The target was an oxidoreductase molybdopterin binding domain-containing protein from Betaproteobacteria.

Target sequence: MPGGSMTITLTAGAIALALDPDLLWDDEFAWAATEQSFTRGLTGKPIIQAALRQAGRPITLRNEDDSSAWMTRADMAQLQAWADTPDLRLTLTLRGTAYLVVFRHHDGGPFEARPLVHYADPVPADWVLATLRFMTVTE

Starting minibinder sequence: QSDEEIFFEYVRKFLEELKKLKKKGKLNPSAAMEAFPEYWLKLKRKISKEERKKYFKKMLKILKKVLEEIKKEKNQ

Here is the predicted structure of the unmutated complex.
Amino acid sequence: MPGGSMTITLTAGAIALALDPDLLWDDEFAWAATEQSFTRGLTGKPIIQAALRQAGRPITLRNEDDSSAWMTRADMAQLQAWADTPDLRLTLTLRGTAYLVVFRHHDGGPFEARPLVHYADPVPADWVLATLRFMTVTE
Amino acid sequence: QSDEEIFFEYVRKFLEELKKLKKKGKLNPSAAMEAFPEYWLKLKRKISKEERKKYFKKMLKILKKVLEEIKKEKNQ
Repeated sequence: MPGGSMTITLTAGAIALALDPDLLWDDEFAWAATEQSFTRGLTGKPIIQAALRQAGRPITLRNEDDSSAWMTRADMAQLQAWADTPDLRLTLTLRGTAYLVVFRHHDGGPFEARPLVHYADPVPADWVLATLRFMTVTE
Repeated sequence: QSDEEIFFEYVRKFLEELKKLKKKGKLNPSAAMEAFPEYWLKLKRKISKEERKKYFKKMLKILKKVLEEIKKEKNQ
């Protein structure tokens, strides 16, 4: 049974943003919980050590190309307010799964954005091309 | 019907929607931005993938001209 919209939402407190479902999860399959090291002993025998990463799965959402999945300047203003709040946790609902996330400030910054069309005196409804950078947290 | 003919068809439809909004006194930059996606997405689905980038750039130029005209008229 379809559960309804494939909508991407980002929620903190009483405020929710609806994001375009066509945003690309750029690093969906570029991460695994296993951290591994590999070396070879003197005989050439592989030596493998592995452990589970405790948290911090990256979630990078962006336009696949500049012709769809735009955000608004108003959305960016809300994202800026959230990113300016230290220790703020957000709930990112992505394809029916809720992730507890924070912005990634250490890895290129929390987001990048540019206007779809530049002109004088932009308004809150103007479309923006954006990349949003989150990582998962446990609490 | 060629991709170019489809392009002009959807440009015309977009501009006619804006003209209707203007007659109702509801045309502003927000309204133009809200209206734009419907016409672009319909155009995108009807033209070849190879031509989408070309015509998107043309649609953006039209949107920019519209926004500049709306702002100019508002300031007068």

None of these binders was made or tested, so all structures and binding effects are predictions.

## Variant 1

When S30→P and K71→E were modeled together, the complex was stabilized. In binder helix 2, S30 had only grazed target V123 and A125, whereas proline packed against V123. In helix 3, K71 had hardly reached target A120 and D121, whereas glutamate hydrogen-bonded to the A120 backbone. Either replacement could have supplied the gain, and both entered the current lead.

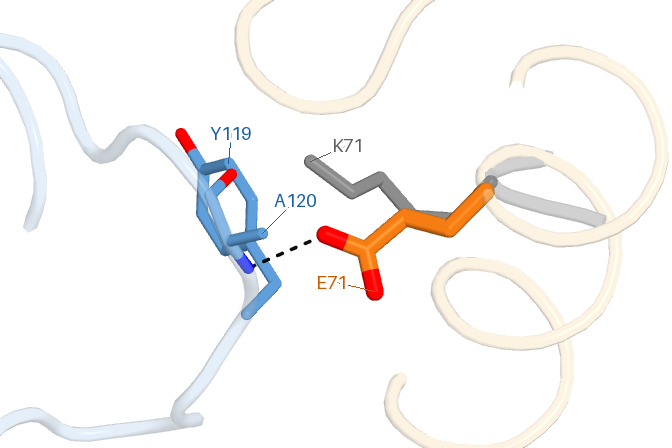
K71→E near target Y119 and A120, with the old binder laid onto the new pose, the old side chain gray, the new one orange and target residues blue. Each close-up shows one of several predicted models, with close polar atoms joined by dashes; the text counts only contacts that most of the models share.

## Variant 2

Computed binding was weaker with F36→V and K53→E. Valine still touched target W70, though with less surface to offer than phenylalanine. Binder K53 had packed against target D65, and glutamate put a like charge beside it. Repulsion and poorer packing were both plausible causes, and neither replacement was kept.

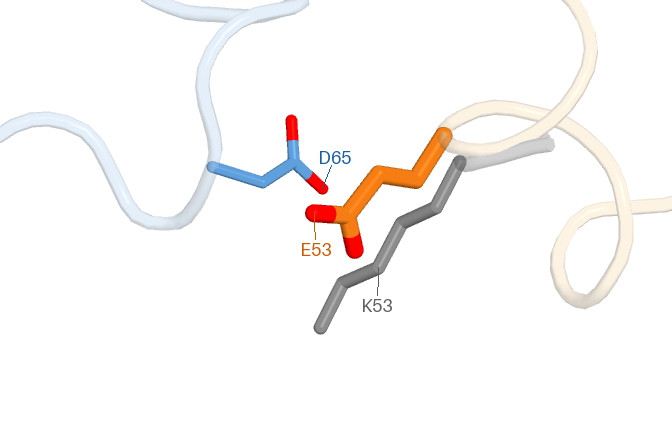
K53→E beside target D65.

## Variant 3

Predicted affinity improved after E34→K and K53→Q. Binder position 34 made no steady target contact with either residue. Q53 kept the packing against target D65 and added hydrogen bonds to D65 and D66, while binder K57 gained a salt bridge to D66. A neutral amide probably suited this acidic loop, although its effect was not isolated. The pair became part of the current lead, despite loss of binder E71's hydrogen bond.

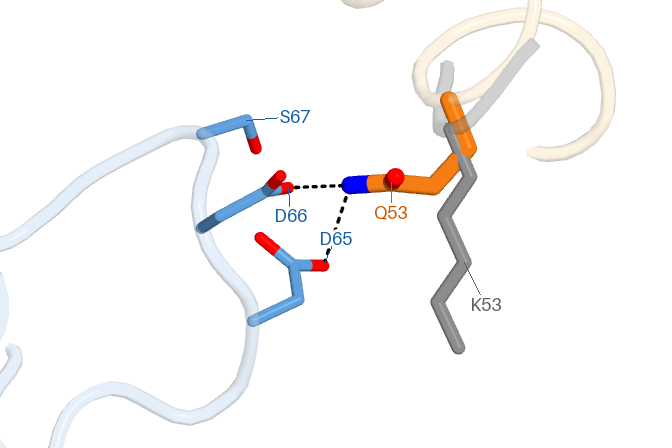
K53→Q with target D65, D66 and S67.

## Variant 4

Modeling L60→F appeared to impair binding. Like leucine, the ring packed against target L116 and V117, but binder K57 lost its salt bridge and binder K64 lost contact with V117. The ring may have disturbed its helix 3 neighbors without reaching anything new. Leucine stayed.

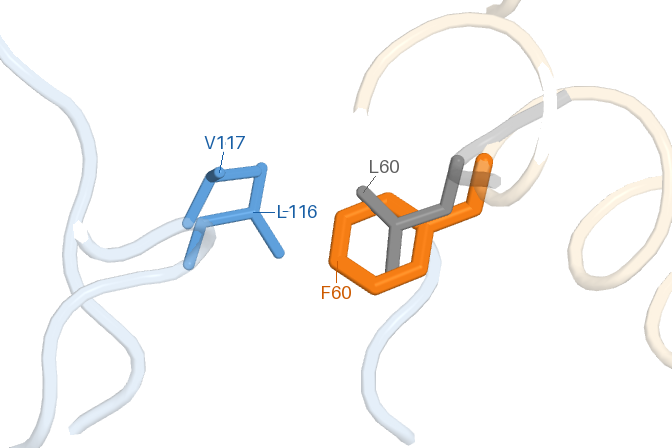
L60→F against target L116 and V117.

## Variant 5

With L67→I, the modeled complex became more stable. The binder's leucine had touched target V117, and isoleucine reached Y119 as well. Binder M33 regained packing on target W127 and binder E71 recovered its bond to the A120 backbone, although binder L60 lost V117. The branch nearer the backbone seemed to fit this hydrophobic patch better, and I67 joined the current lead.

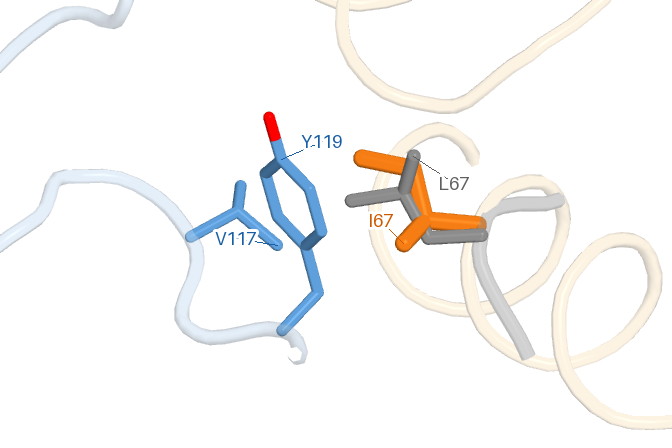
L67→I with target V117 and Y119.

## Variant 6

The calculation for F56→I gave weaker binding. Isoleucine touched the same target residues as phenylalanine: D66, S67 and W70. Elsewhere, binder M33 lost its packing and backbone bond to target W127, and binder Q53 traded its bond to D65 for one to the D66 backbone. The broad ring may have helped seat both helices, and it was retained.

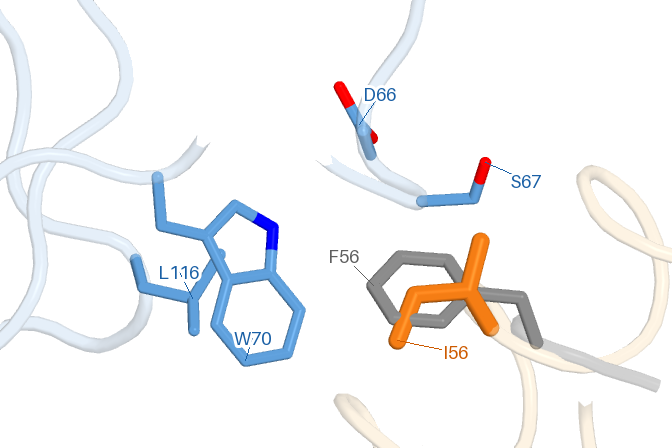
F56→I among target D66, S67, W70 and L116.

## Variant 7

Predicted affinity fell after M33→N. Methionine, in binder helix 2, had packed against target V117 and W127 and made a backbone hydrogen bond to W127. Asparagine kept only that bond, and binder F36 shifted from target W70 to L116. A short, polar side chain was probably a poor match for this hydrophobic surface, so M33 remained.

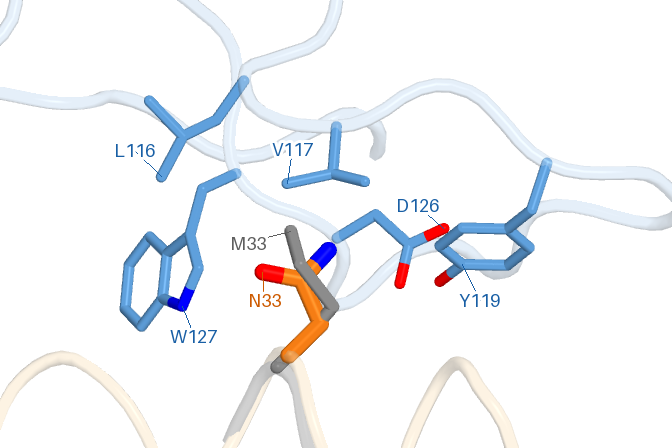
M33→N with target L116, V117, Y119, D126 and W127.

## Variant 8

M33→F appeared to impair modeled binding severely. The ring added target L116 and D126 to methionine's packing partners, but the backbone bond to W127 disappeared and binder F36 lost target W70. Hydrophobicity alone seemed insufficient here, with methionine's slim, flexible chain probably fitting better. The current lead stood.

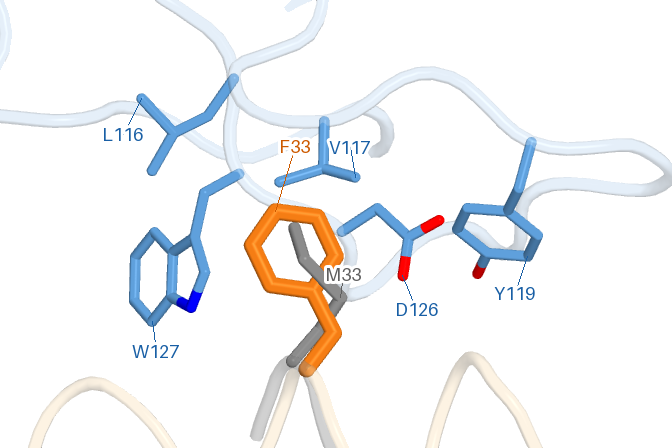
M33→F with target L116, V117, Y119, D126 and W127.

## Variant 9

When P30→F was modeled, the complex was strongly destabilized. Binder P30 had packed against target Y119 and V123, whereas phenylalanine touched V123 and A125. Losing Y119, or proline's backbone rigidity, may have mattered, but the small change in contacts hardly explained so large a drop. Proline was kept.

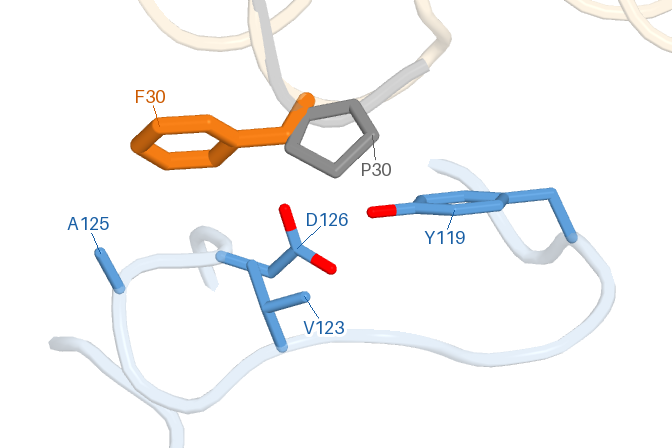
P30→F near target Y119, V123, A125 and D126.

## Variant 10

Binding was computed to weaken with A31→K and M33→N. Binder position 31 had no steady target contact before or after. N33 kept the backbone bond to target W127 and added a hydrogen bond to D126, but methionine's packing was gone and binder F36 lost target W70. The result resembled M33→N alone, and the pair was dropped.

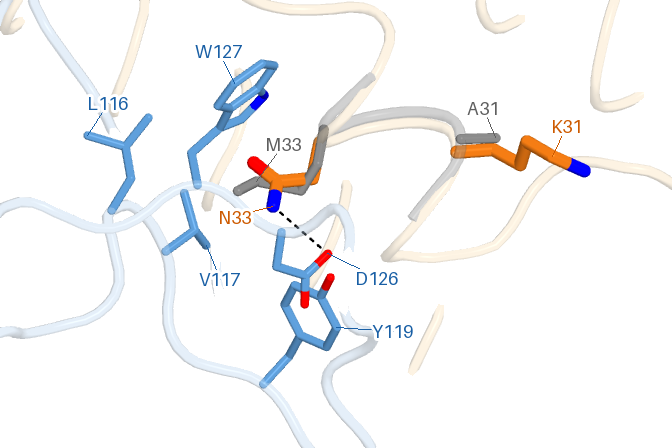
M33→N and A31→K, with target L116, V117, Y119, D126 and W127.

## Variant 11

Expected affinity was reduced after M33→N and L60→F. N33 packed against target V117 and Y119 and hydrogen-bonded to Y119, but kept only the backbone bond to W127. F60 added target V117 to leucine's L116 contact, while binder L63 and K64 both lost V117. The new contacts apparently did not repay those losses, and the current lead was unchanged.

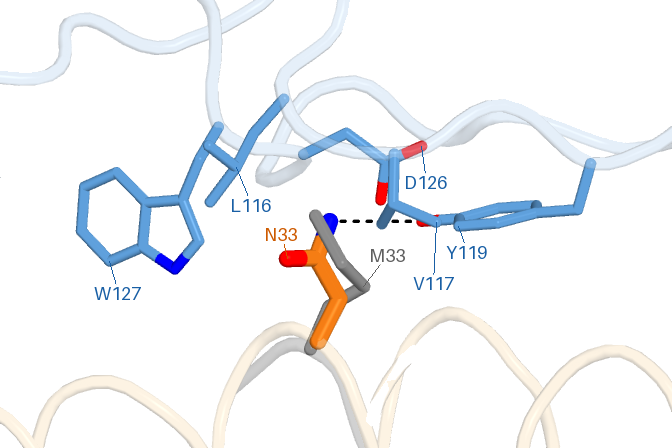
M33→N with target L116, V117, Y119, D126 and W127.

## Variant 12

L60→Y appeared to leave modeled binding about the same. Tyrosine kept leucine's packing on target L116, added V117 and hydrogen-bonded to the L116 backbone, while binder K57 lost its salt bridge to target D66. That hydrogen bond, which phenylalanine's ring cannot make, may have offset the cost of a larger side chain. L60 remained in the current lead.

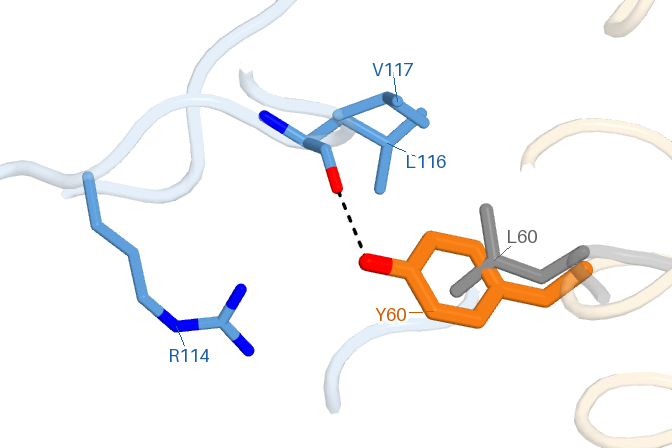
L60→Y near target R114, L116 and V117.

## Variant 13

Modeling Q1→P with M33→N destabilized the complex. The binder's first residue made no steady target contact in either form. N33 bonded to target D126 and kept the backbone bond to W127, but lacked methionine's packing on V117 and W127. Binder F36 held its contact this time, pointing to position 33's own packing as the likely loss. Neither replacement was adopted.

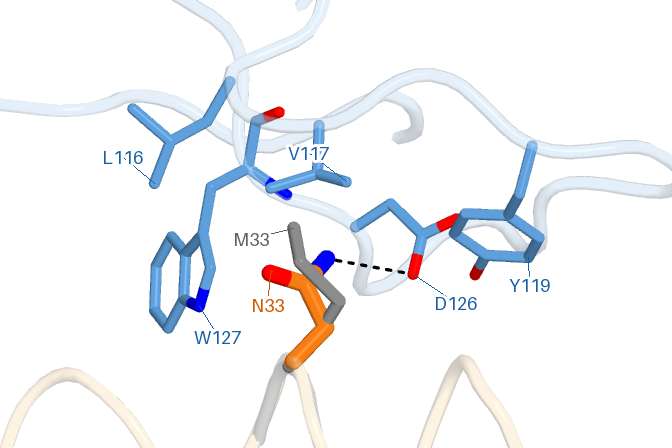
M33→N with target L116, V117, Y119, D126 and W127.

## Variant 14

F36→M with L60→F gave much weaker computed binding. Binder F36 had packed against target W70, whereas methionine found no steady contact. F60 added target V117 to its L116 contact, but binder E71 lost its bond to the A120 backbone. Removing the aromatic partner of W70 probably contributed, though L60→F had also been unfavorable alone. Both were discarded.

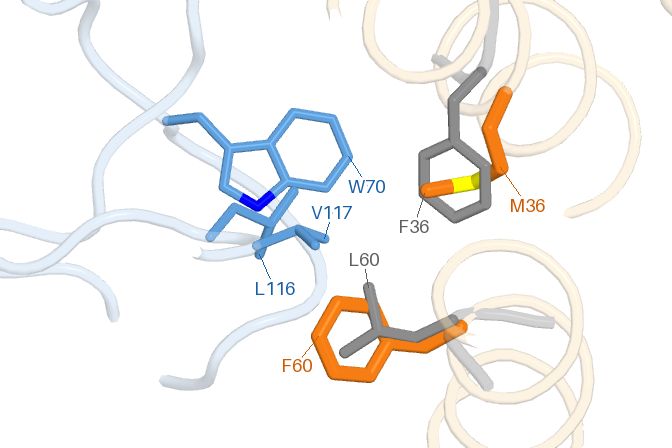
L60→F and F36→M, with target W70, L116 and V117.

## Variant 15

Predicted affinity dropped sharply after P29→L. Leucine still packed against target Y119, as proline had, but binder P30 lost Y119, M33 lost its packing on target W127, and E71 lost its bond to target A120. Proline's compact, rigid ring probably helped align this end of helix 2 with the target loop. P29 stayed.

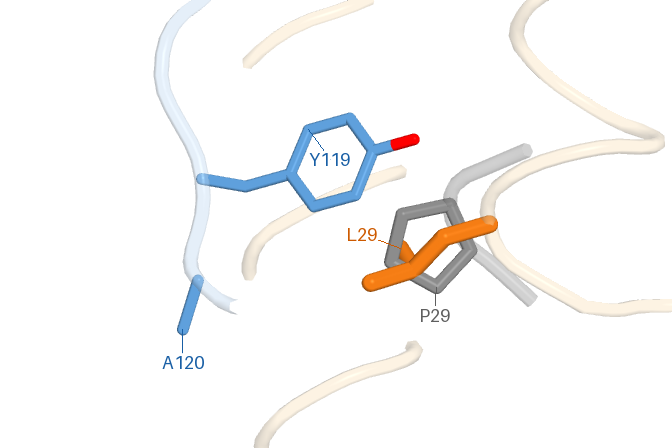
P29→L beside target Y119 and A120.

## Variant 16

F56→Q with I67→Y appeared to impair predicted binding greatly, and no reliable bound arrangement emerged. Binder F56 had packed against target D66, S67 and W70, and binder I67 against V117 and Y119. One site became polar and the other bulkier, but without trustworthy new contacts the loss could not be assigned to either. The current lead was retained.

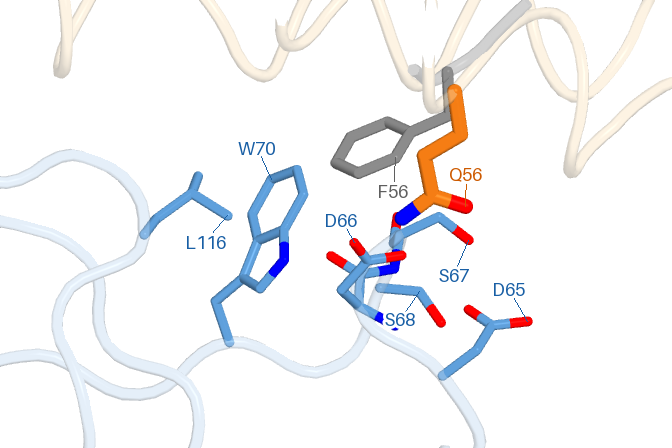
F56→Q, with the variant laid onto the earlier design's pose, near target D65, D66, S67, S68, W70 and L116.

## Variant 17

When L63→F and E71→G were modeled, the complex lost stability. F63 packed against target V117 just as leucine had, while glycine gave up E71's bond to the A120 backbone. Glycine also tends to weaken helices, but the two replacements' effects were not separated. Neither was carried forward.

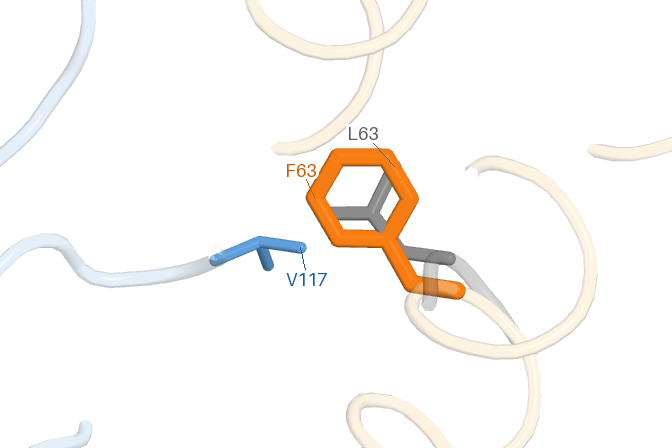
L63→F against target V117.

## The resulting design

Variant 5 was the best overall, carrying S30→P, E34→K, K53→Q, L67→I and K71→E. Its predicted binding was far better than the starting design's, and its interface was modeled with confidence.

Final sequence: QSDEEIFFEYVRKFLEELKKLKKKGKLNPPAAMKAFPEYWLKLKRKISKEERQKYFKKMLKILKKVIEEIEKEKNQ

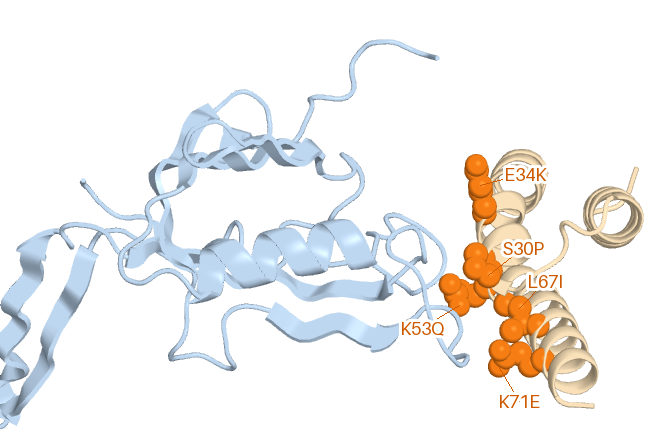
The whole final complex, with the target pale blue, the binder pale orange and side chains that differ from the start as orange spheres.

## What the predictions favored

The predictions favored closely fitted hydrophobic side chains against the target's loops. On binder helix 2, these were prolines at 29 and 30 against target Y119 and V123, and methionine at 33 against V117 and W127, with its backbone bond intact. Binder F36, P37, W40 and F56 surrounded target W70, although P37 and W40 were never varied. On helix 3, L60, L63 and especially I67 suited the target's L116, V117 and Y119 patch, with tyrosine tolerated at 60.

Polar contacts flanked this core. The favored design set binder Q53 and K57 against acidic target D65 and D66, and binder E71 against the A120 backbone, though none was varied alone.

The predictions argued against larger residues at binder positions 29 and 30, asparagine or phenylalanine at 33, phenylalanine at 60 and loss of the ring at 56. On evidence from paired replacements only, they also disfavored losing the ring at 36 or placing an acid at 53. Added contacts often failed to help when existing ones were lost.